# Side-chain replacements in a minibinder for a Ramlibacter NIPSNAP protein

The target is a NIPSNAP domain-containing protein from Ramlibacter.

Target sequence: MYTFIREVSFKTMADMMRGLPVAQRMVKHYKEVGGVDIQIQRALSGSPVCVRFVAQLDSLDEWQRVQSKIATDPEFHKMLGEMGPLVDGGRTNDQLWQS

Starting binder: SEEEREFYFDFLFDLANRFEDNPDYEEAYDRLERLRRRFENGDYDREDLVEELEEIFAILFEYDDDEEWYDAFEELLDFIRND

This is the structural model for those sequences.
Amino acid sequence: MYTFIREVSFKTMADMMRGLPVAQRMVKHYKEVGGVDIQIQRALSGSPVCVRFVAQLDSLDEWQRVQSKIATDPEFHKMLGEMGPLVDGGRTNDQLWQS
Amino acid sequence: SEEEREFYFDFLFDLANRFEDNPDYEEAYDRLERLRRRFENGDYDREDLVEELEEIFAILFEYDDDEEWYDAFEELLDFIRND
């Protein structure tokens, strides 16, 4: 069992409110394209504009195949374009954990 | 927009939950729940919503020294006011 976590900080609260609908569409896209369930978690402490995208994974090989497929998907690329201006890219942090 | 409105109240209830040990939490939560229903039914305009939210959270923030969360709340109110 593996856990992937992407922690994202929005530039402002206004950007977060604009970005959360886009994030929901991105999560839906991962489900539709790769069958991966991603949970959006909101902070209760620390940064109020920080969210986490969390996925539980049975296989790292399958995760890699899903990500490779997503990376060339034009629909996903458009969603990245919508998100890019809203997010502080220097504060993005990815983690992978094993249990 | 309508998509963004769900996230307004998601954030506001998350914010209220930071104060769950506050003696005024239950009153503030009940007021917030009633406000959400009125907003969903079209009973409030945006300035009335912002004024009511300021009243609800003024009680809770009296005991909170986390300026970043207070600033985020004020930014959300400005966003709601201009949406």

All structures here, and all verdicts on whether a change strengthens, weakens or preserves binding, are computed rather than measured.

## F7S, E75M and F79K

With F7S, E75M and F79K, the binder is predicted to hold the target far less firmly. In the starting binder, Phe7 lies against target Leu20, Pro21 and Gln24, Phe79 covers target Ala14, Met17 and Arg18, and Glu75 hydrogen-bonds to the backbone of target Met13. The variant has no reliable pose, but losing two nonpolar rings and a hydrogen bond together is plausibly costly. The starting design remains the running best.

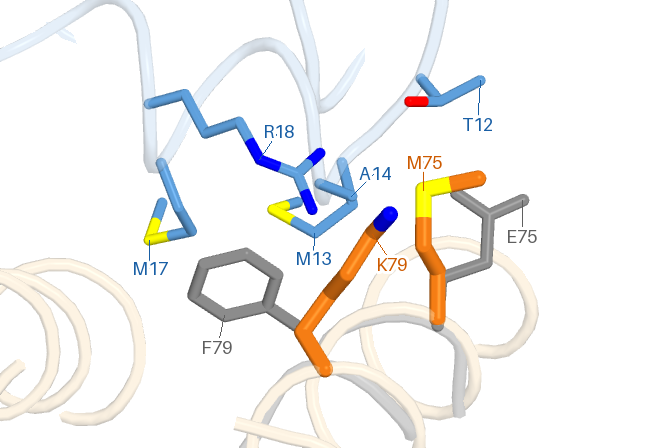
F79K and E75M overlaid on the earlier pose near target Met13, Ala14, Met17 and Arg18, with old side chains gray, new ones orange and target residues blue. Each close-up shows one of several predicted models, with close polar atoms joined by dashes; some don't hold up in repeat predictions, and the text doesn't count them.

## R18Y and E68P

The R18Y, E68P variant is judged far worse in predicted binding than the running best and is dropped. Binder Arg18 touches target Leu44 and hydrogen-bonds to its backbone, while Glu68 rests on target Pro48. The new pose is uncertain, though tyrosine may be unable to reproduce that bond and proline could disturb helix 4.

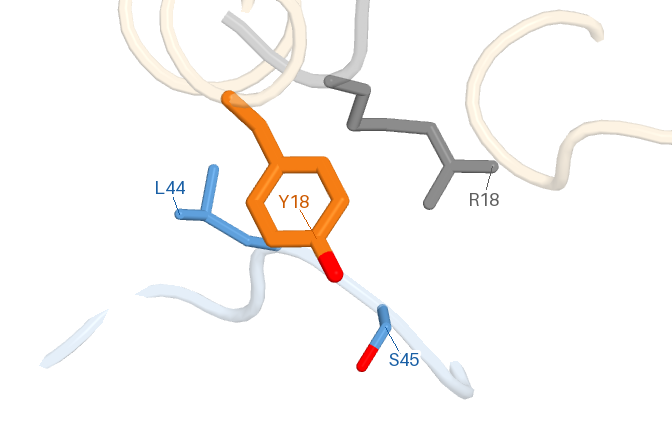
R18Y overlaid on the earlier pose beside target Leu44 and Ser45.

## E4A and E75L

E4A with E75L is expected to weaken binding greatly, so neither is kept. Binder Glu4 only grazes the target. Leucine cannot make Glu75's side-chain hydrogen bond to target Met13, a possible cause that cannot be checked without a dependable pose.

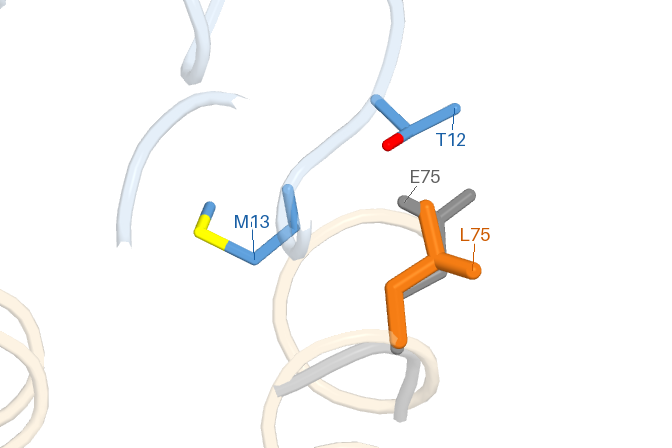
E75L overlaid on the earlier pose near target Thr12 and Met13.

## E4M, E68D and A72V

For predicted binding, E4M, E68D and A72V are strongly detrimental and are discarded. Binder Glu68 and Ala72 both meet target Pro48. Shortening one and enlarging the other may spoil that fit, although no convincing complex emerges.

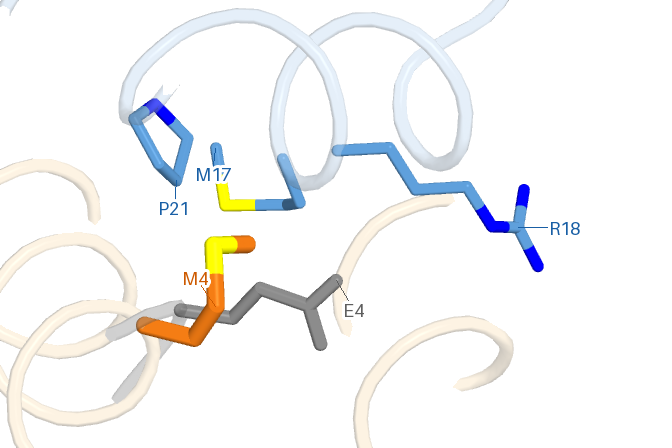
E4M overlaid on the earlier pose near target Met17, Arg18 and Pro21.

## N17K and I56L

The N17K and I56L changes help predicted binding, and this variant becomes the running best. Binder Asn17 has no lasting target contact, whereas lysine reaches target Leu44, probably through its long hydrocarbon stem. Binder Tyr8 also gains contact with target Met17. Position 56, in helix 3, stays off the interface, but its contribution cannot be separated.

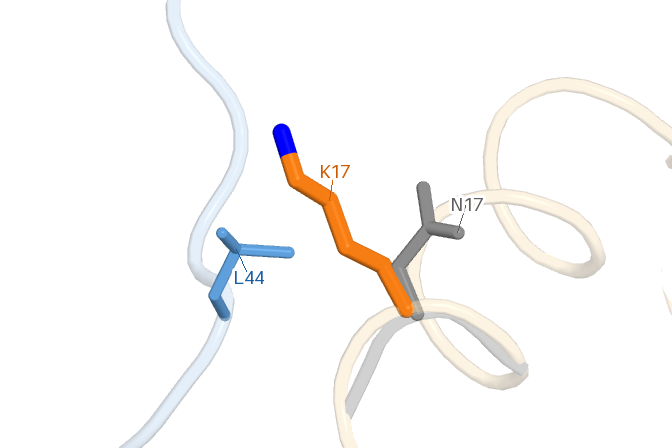
N17K beside target Leu44.

## F7Q, L15V and L76V

With F7Q, L15V and L76V, the modelled binder holds the target more firmly, and all three are carried forward. Gln7 retains phenylalanine's contacts with target Met17, Leu20 and Pro21 but not Gln24, so a ring appears unnecessary here. Val76 gives up leucine's contact with target Met17 and just brushes target Met13. Position 15 touches the target in neither form.

Binder Ala72 and Phe79 now reach target Met13, and Phe11 reaches target Met16. Meanwhile, Glu75 loses its hydrogen bond, Asp10 slips from target Arg42, and Phe79 leaves target Arg18. Smaller side chains may let the helices settle differently, but no single replacement can be credited.

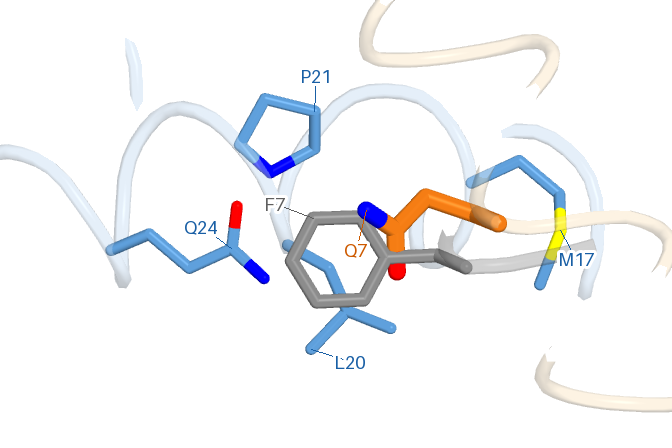
F7Q beside target Met17, Leu20, Pro21 and Gln24.

## E3D, E68Q and A72R

Scored against the running best, the E3D, E68Q, A72R variant has far worse predicted binding and is set aside. Binder Glu3 touches target Pro21, Glu68 touches target Pro48, and Ala72 sits against both target Met13 and Pro48. The variant cannot be placed confidently; arginine may be too large for alanine's nonpolar niche.

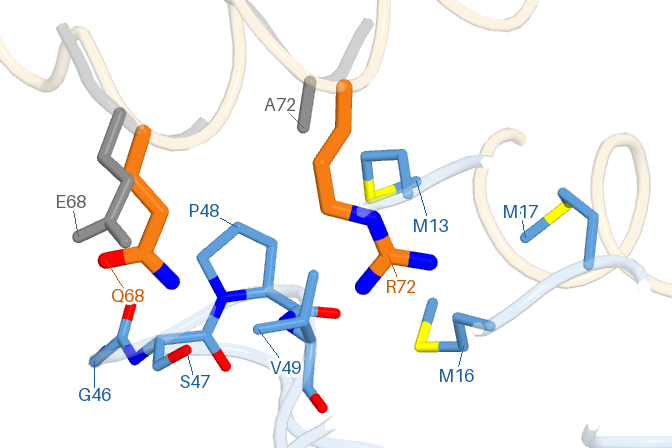
E68Q and A72R overlaid on the earlier pose near target Met13, Met16, Met17 and Pro48.

## F11Y, K17F and R18W

F11Y, K17F and R18W together are expected to weaken binding sharply and are not adopted. Binder Phe11 lies among target Met13, Met16 and Pro48, where an added hydroxyl may find no partner. Rigid rings also displace the flexible Lys17 and Arg18 that meet target Leu44. With no trustworthy pose, either explanation is tentative.

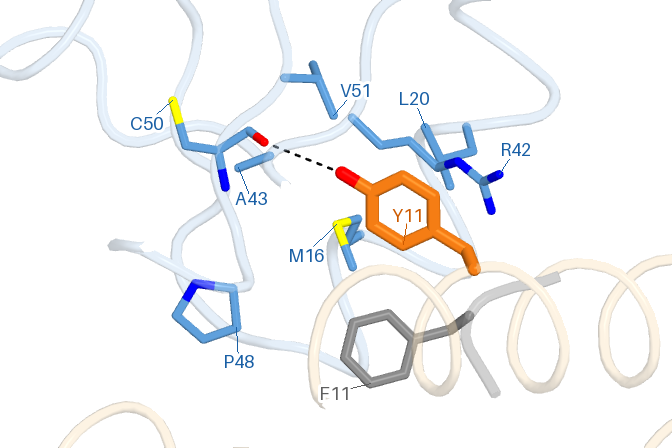
F11Y near target Met16, Leu20, Arg42, Ala43 and Pro48.

## E4R, K17L and E68R

For modelled binding, E4R, K17L and E68R are highly detrimental, leaving the running best unchanged. Binder Glu4 lies against target Arg18; its replacement touches target Met17 but brings two positive charges together, suggesting repulsion. Leu17 still meets target Leu44, and Arg68 adds target Gly46 to its Pro48 contact. However, binder Phe11 loses target Met16 and Pro48.

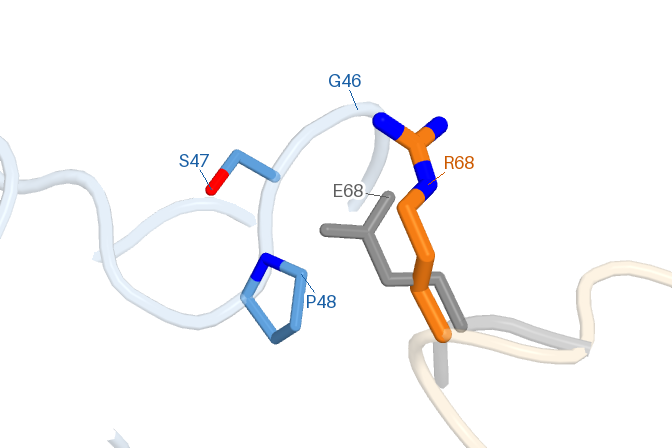
E68R beside target Gly46, Ser47 and Pro48.

## E3Q, F11M and R18Y

The E3Q, F11M and R18Y changes badly hurt predicted binding and are abandoned. They remove the charge beside target Pro21, the ring beside target Met13 and the arginine bonded to target Leu44. No pose is credible, though the shared R18Y replacement again casts suspicion on losing that arginine.

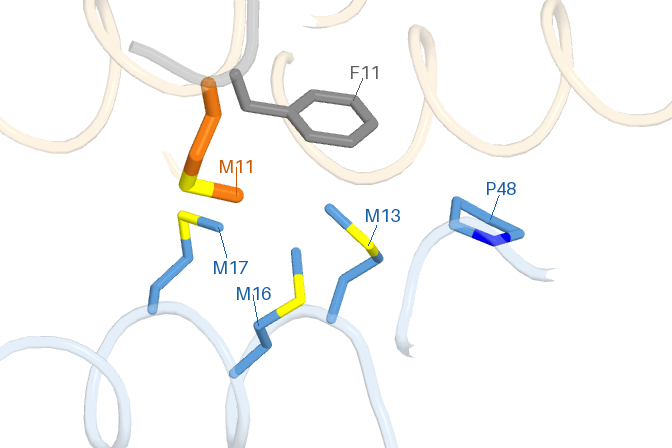
F11M overlaid on the earlier pose near target Met13, Met16, Met17 and Pro48.

## D10E, K17A and E75H

With D10E, K17A and E75H, the binder's predicted hold is far weaker, and the variant is dropped. Binder Asp10 hardly reaches target Arg42 to begin with. Alanine probably cannot match Lys17's reach to target Leu44, and histidine may suit target Met13 less than Glu75 does, but the pose is unresolved.

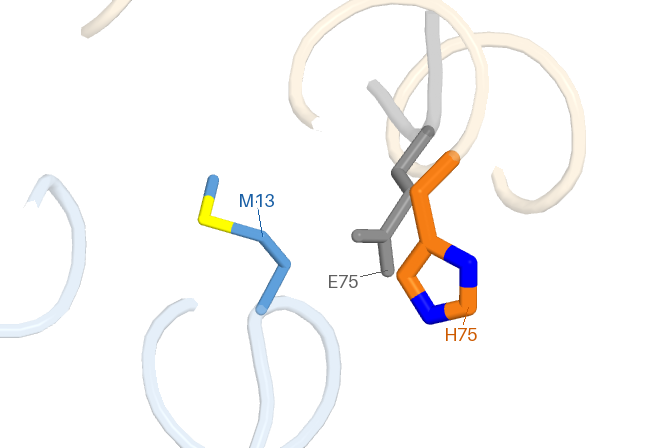
E75H overlaid on the earlier pose beside target Met13.

## E4M and W69I

The E4M, W69I variant is judged far worse in computed binding and goes no further. Binder Trp69 spreads across target Ala43, Leu44, Ser45 and Pro48 and hydrogen-bonds to the backbone of target Gly46. Isoleucine has neither the broad face nor the ring NH. That loss seems likelier to matter than Glu4's contact with target Arg18, although the new pose is unreliable.

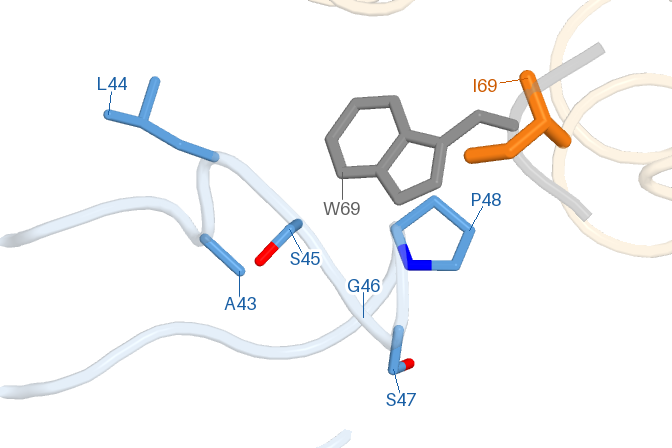
W69I beside the target loop from Ala43 to Pro48.

## E4L and E68T

E4L with E68T is expected to weaken binding, so the running best stands. Leu4 only skims target Met17 and Arg18, lacking glutamate's complementary charge, while Thr68 keeps the contact with target Pro48. Binder Glu75 regains its hydrogen bond and Val76 closes on target Met13. These gains apparently fail to offset Tyr8 leaving target Met17 and Phe11 leaving target Met16 and Pro48.

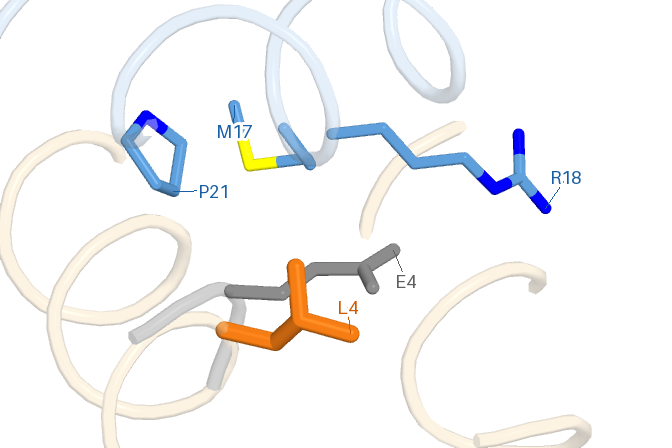
E4L near target Met17, Arg18 and Pro21.

## R18D and F79M

For predicted binding, R18D with F79M is severely detrimental and is not retained. Met79 preserves phenylalanine's contacts with target Met13, Ala14 and Met17. The short Asp18, however, scarcely reaches target Leu44 and loses the backbone hydrogen bond, making it the likelier cause. Binder Asp14 also leaves target Leu44, and Phe11 loses target Met16 and Pro48.

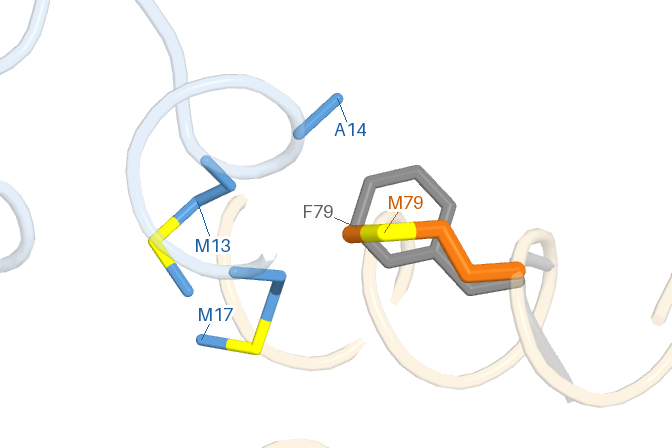
F79M beside target Met13, Ala14 and Met17.

## R46A and F79L

The R46A and F79L changes help computed binding and give a new running best. Leu79 keeps target Ala14 and Met17 but releases target Met13, which now packs against binder Val76 and hydrogen-bonds to Glu75. Phe11 loses target Met16. The smaller leucine may let helix 4 seat better, although position 46, which has no steady target contact, could contribute indirectly.

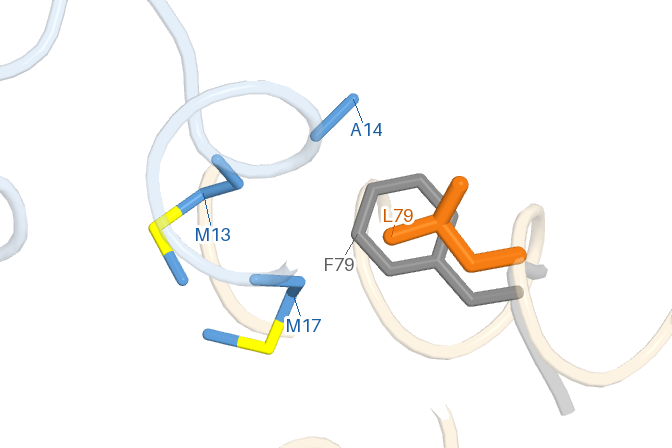
F79L beside target Met13, Ala14 and Met17.

## A16V and R31K

With A16V and R31K, the binder is predicted to hold the target about as firmly, and neither is carried forward. Both binder positions lack sustained target contacts before and after. The running best's salt bridge from Glu4 to target Arg18 disappears, suggesting that this bridge is not essential.

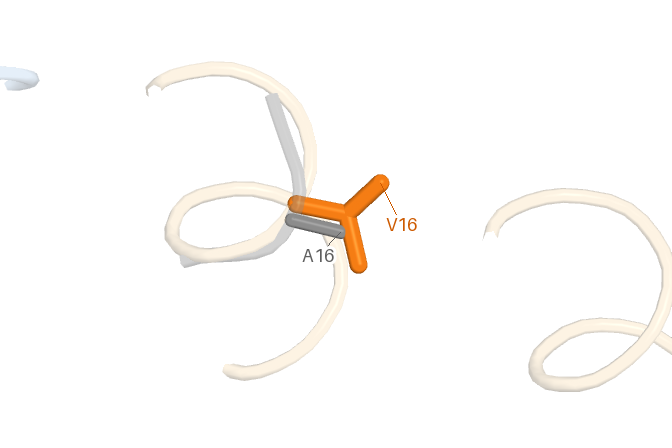
A16V, with no target residue close enough to be drawn.

## D10E and I59V

The D10E, I59V variant is judged roughly equivalent in predicted binding, so the running best is kept. Glutamate's extra methylene turns Asp10's glancing contact with target Arg42 into a salt bridge, while binder position 59 remains off the interface. The contacts do not explain why the bridge brings no net gain.

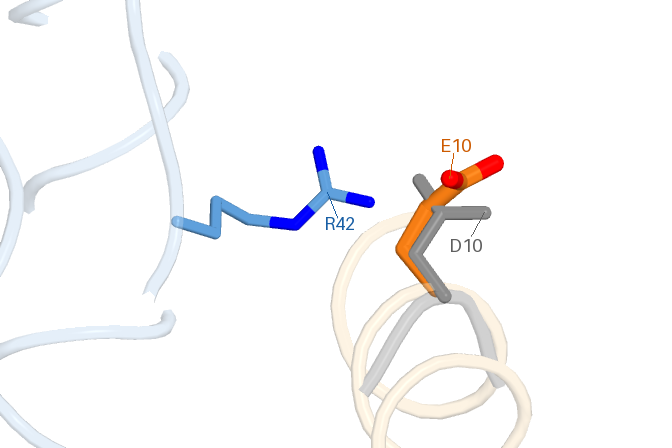
D10E beside target Arg42.

## E4Q, A72V and E75M

E4Q, A72V and E75M are expected to weaken binding greatly and are discarded. They remove the charge paired with target Arg18, enlarge the residue against target Met13 and Pro48, and forfeit the hydrogen bond to target Met13. Without a confident pose, their effects cannot be disentangled.

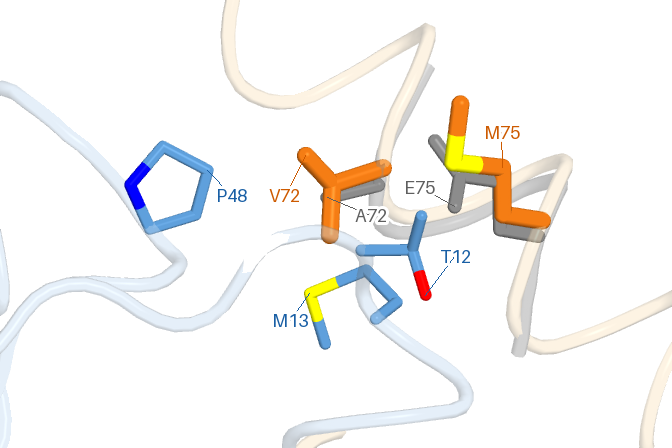
E75M and A72V overlaid on the earlier pose near target Thr12, Met13 and Pro48.

## The final design

The best design overall carries F7Q, L15V, N17K, R46A, I56L, L76V and F79L. Its predicted binding is far better than the starting binder's, and its interface is confidently modelled.

Final sequence: SEEEREQYFDFLFDVAKRFEDNPDYEEAYDRLERLRRRFENGDYDAEDLVEELEELFAILFEYDDDEEWYDAFEEVLDLIRND

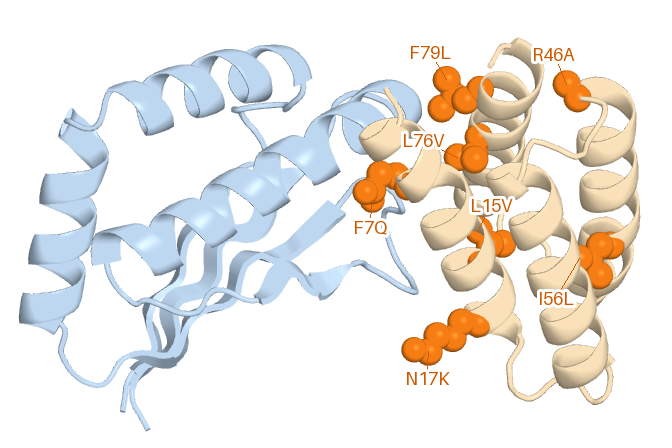
The final complex, with the target pale blue, the binder pale orange and side chains that differ from the start shown as orange spheres.

## What the target wants from a binder

Binder helices 1 and 4 carry the interface. At the target's Ala43–Pro48 loop, the predictions favor Trp69 and Arg18, which combine packing with backbone hydrogen bonds, supported by a long side chain such as Lys17. Nearby, binder Asp14 pairs with target Arg42, and Glu68 rests on target Pro48.

Around target Met13 and Met17, they favor nonpolar groups of fitting size: rings at binder Tyr8 and Phe11, a small Ala72, and compact Val76 and Leu79. Glu75 adds a hydrogen bond to the backbone of target Met13. Binder Glu3 and Gln7 cover target Pro21, and Glu4 complements target Arg18.

The predictions argue against a positive charge at binder position 4, bulk at 72, and replacing Phe11, Arg18, Glu68, Trp69 or Glu75. Because every variant combines replacements, these preferences are inferences about individual positions.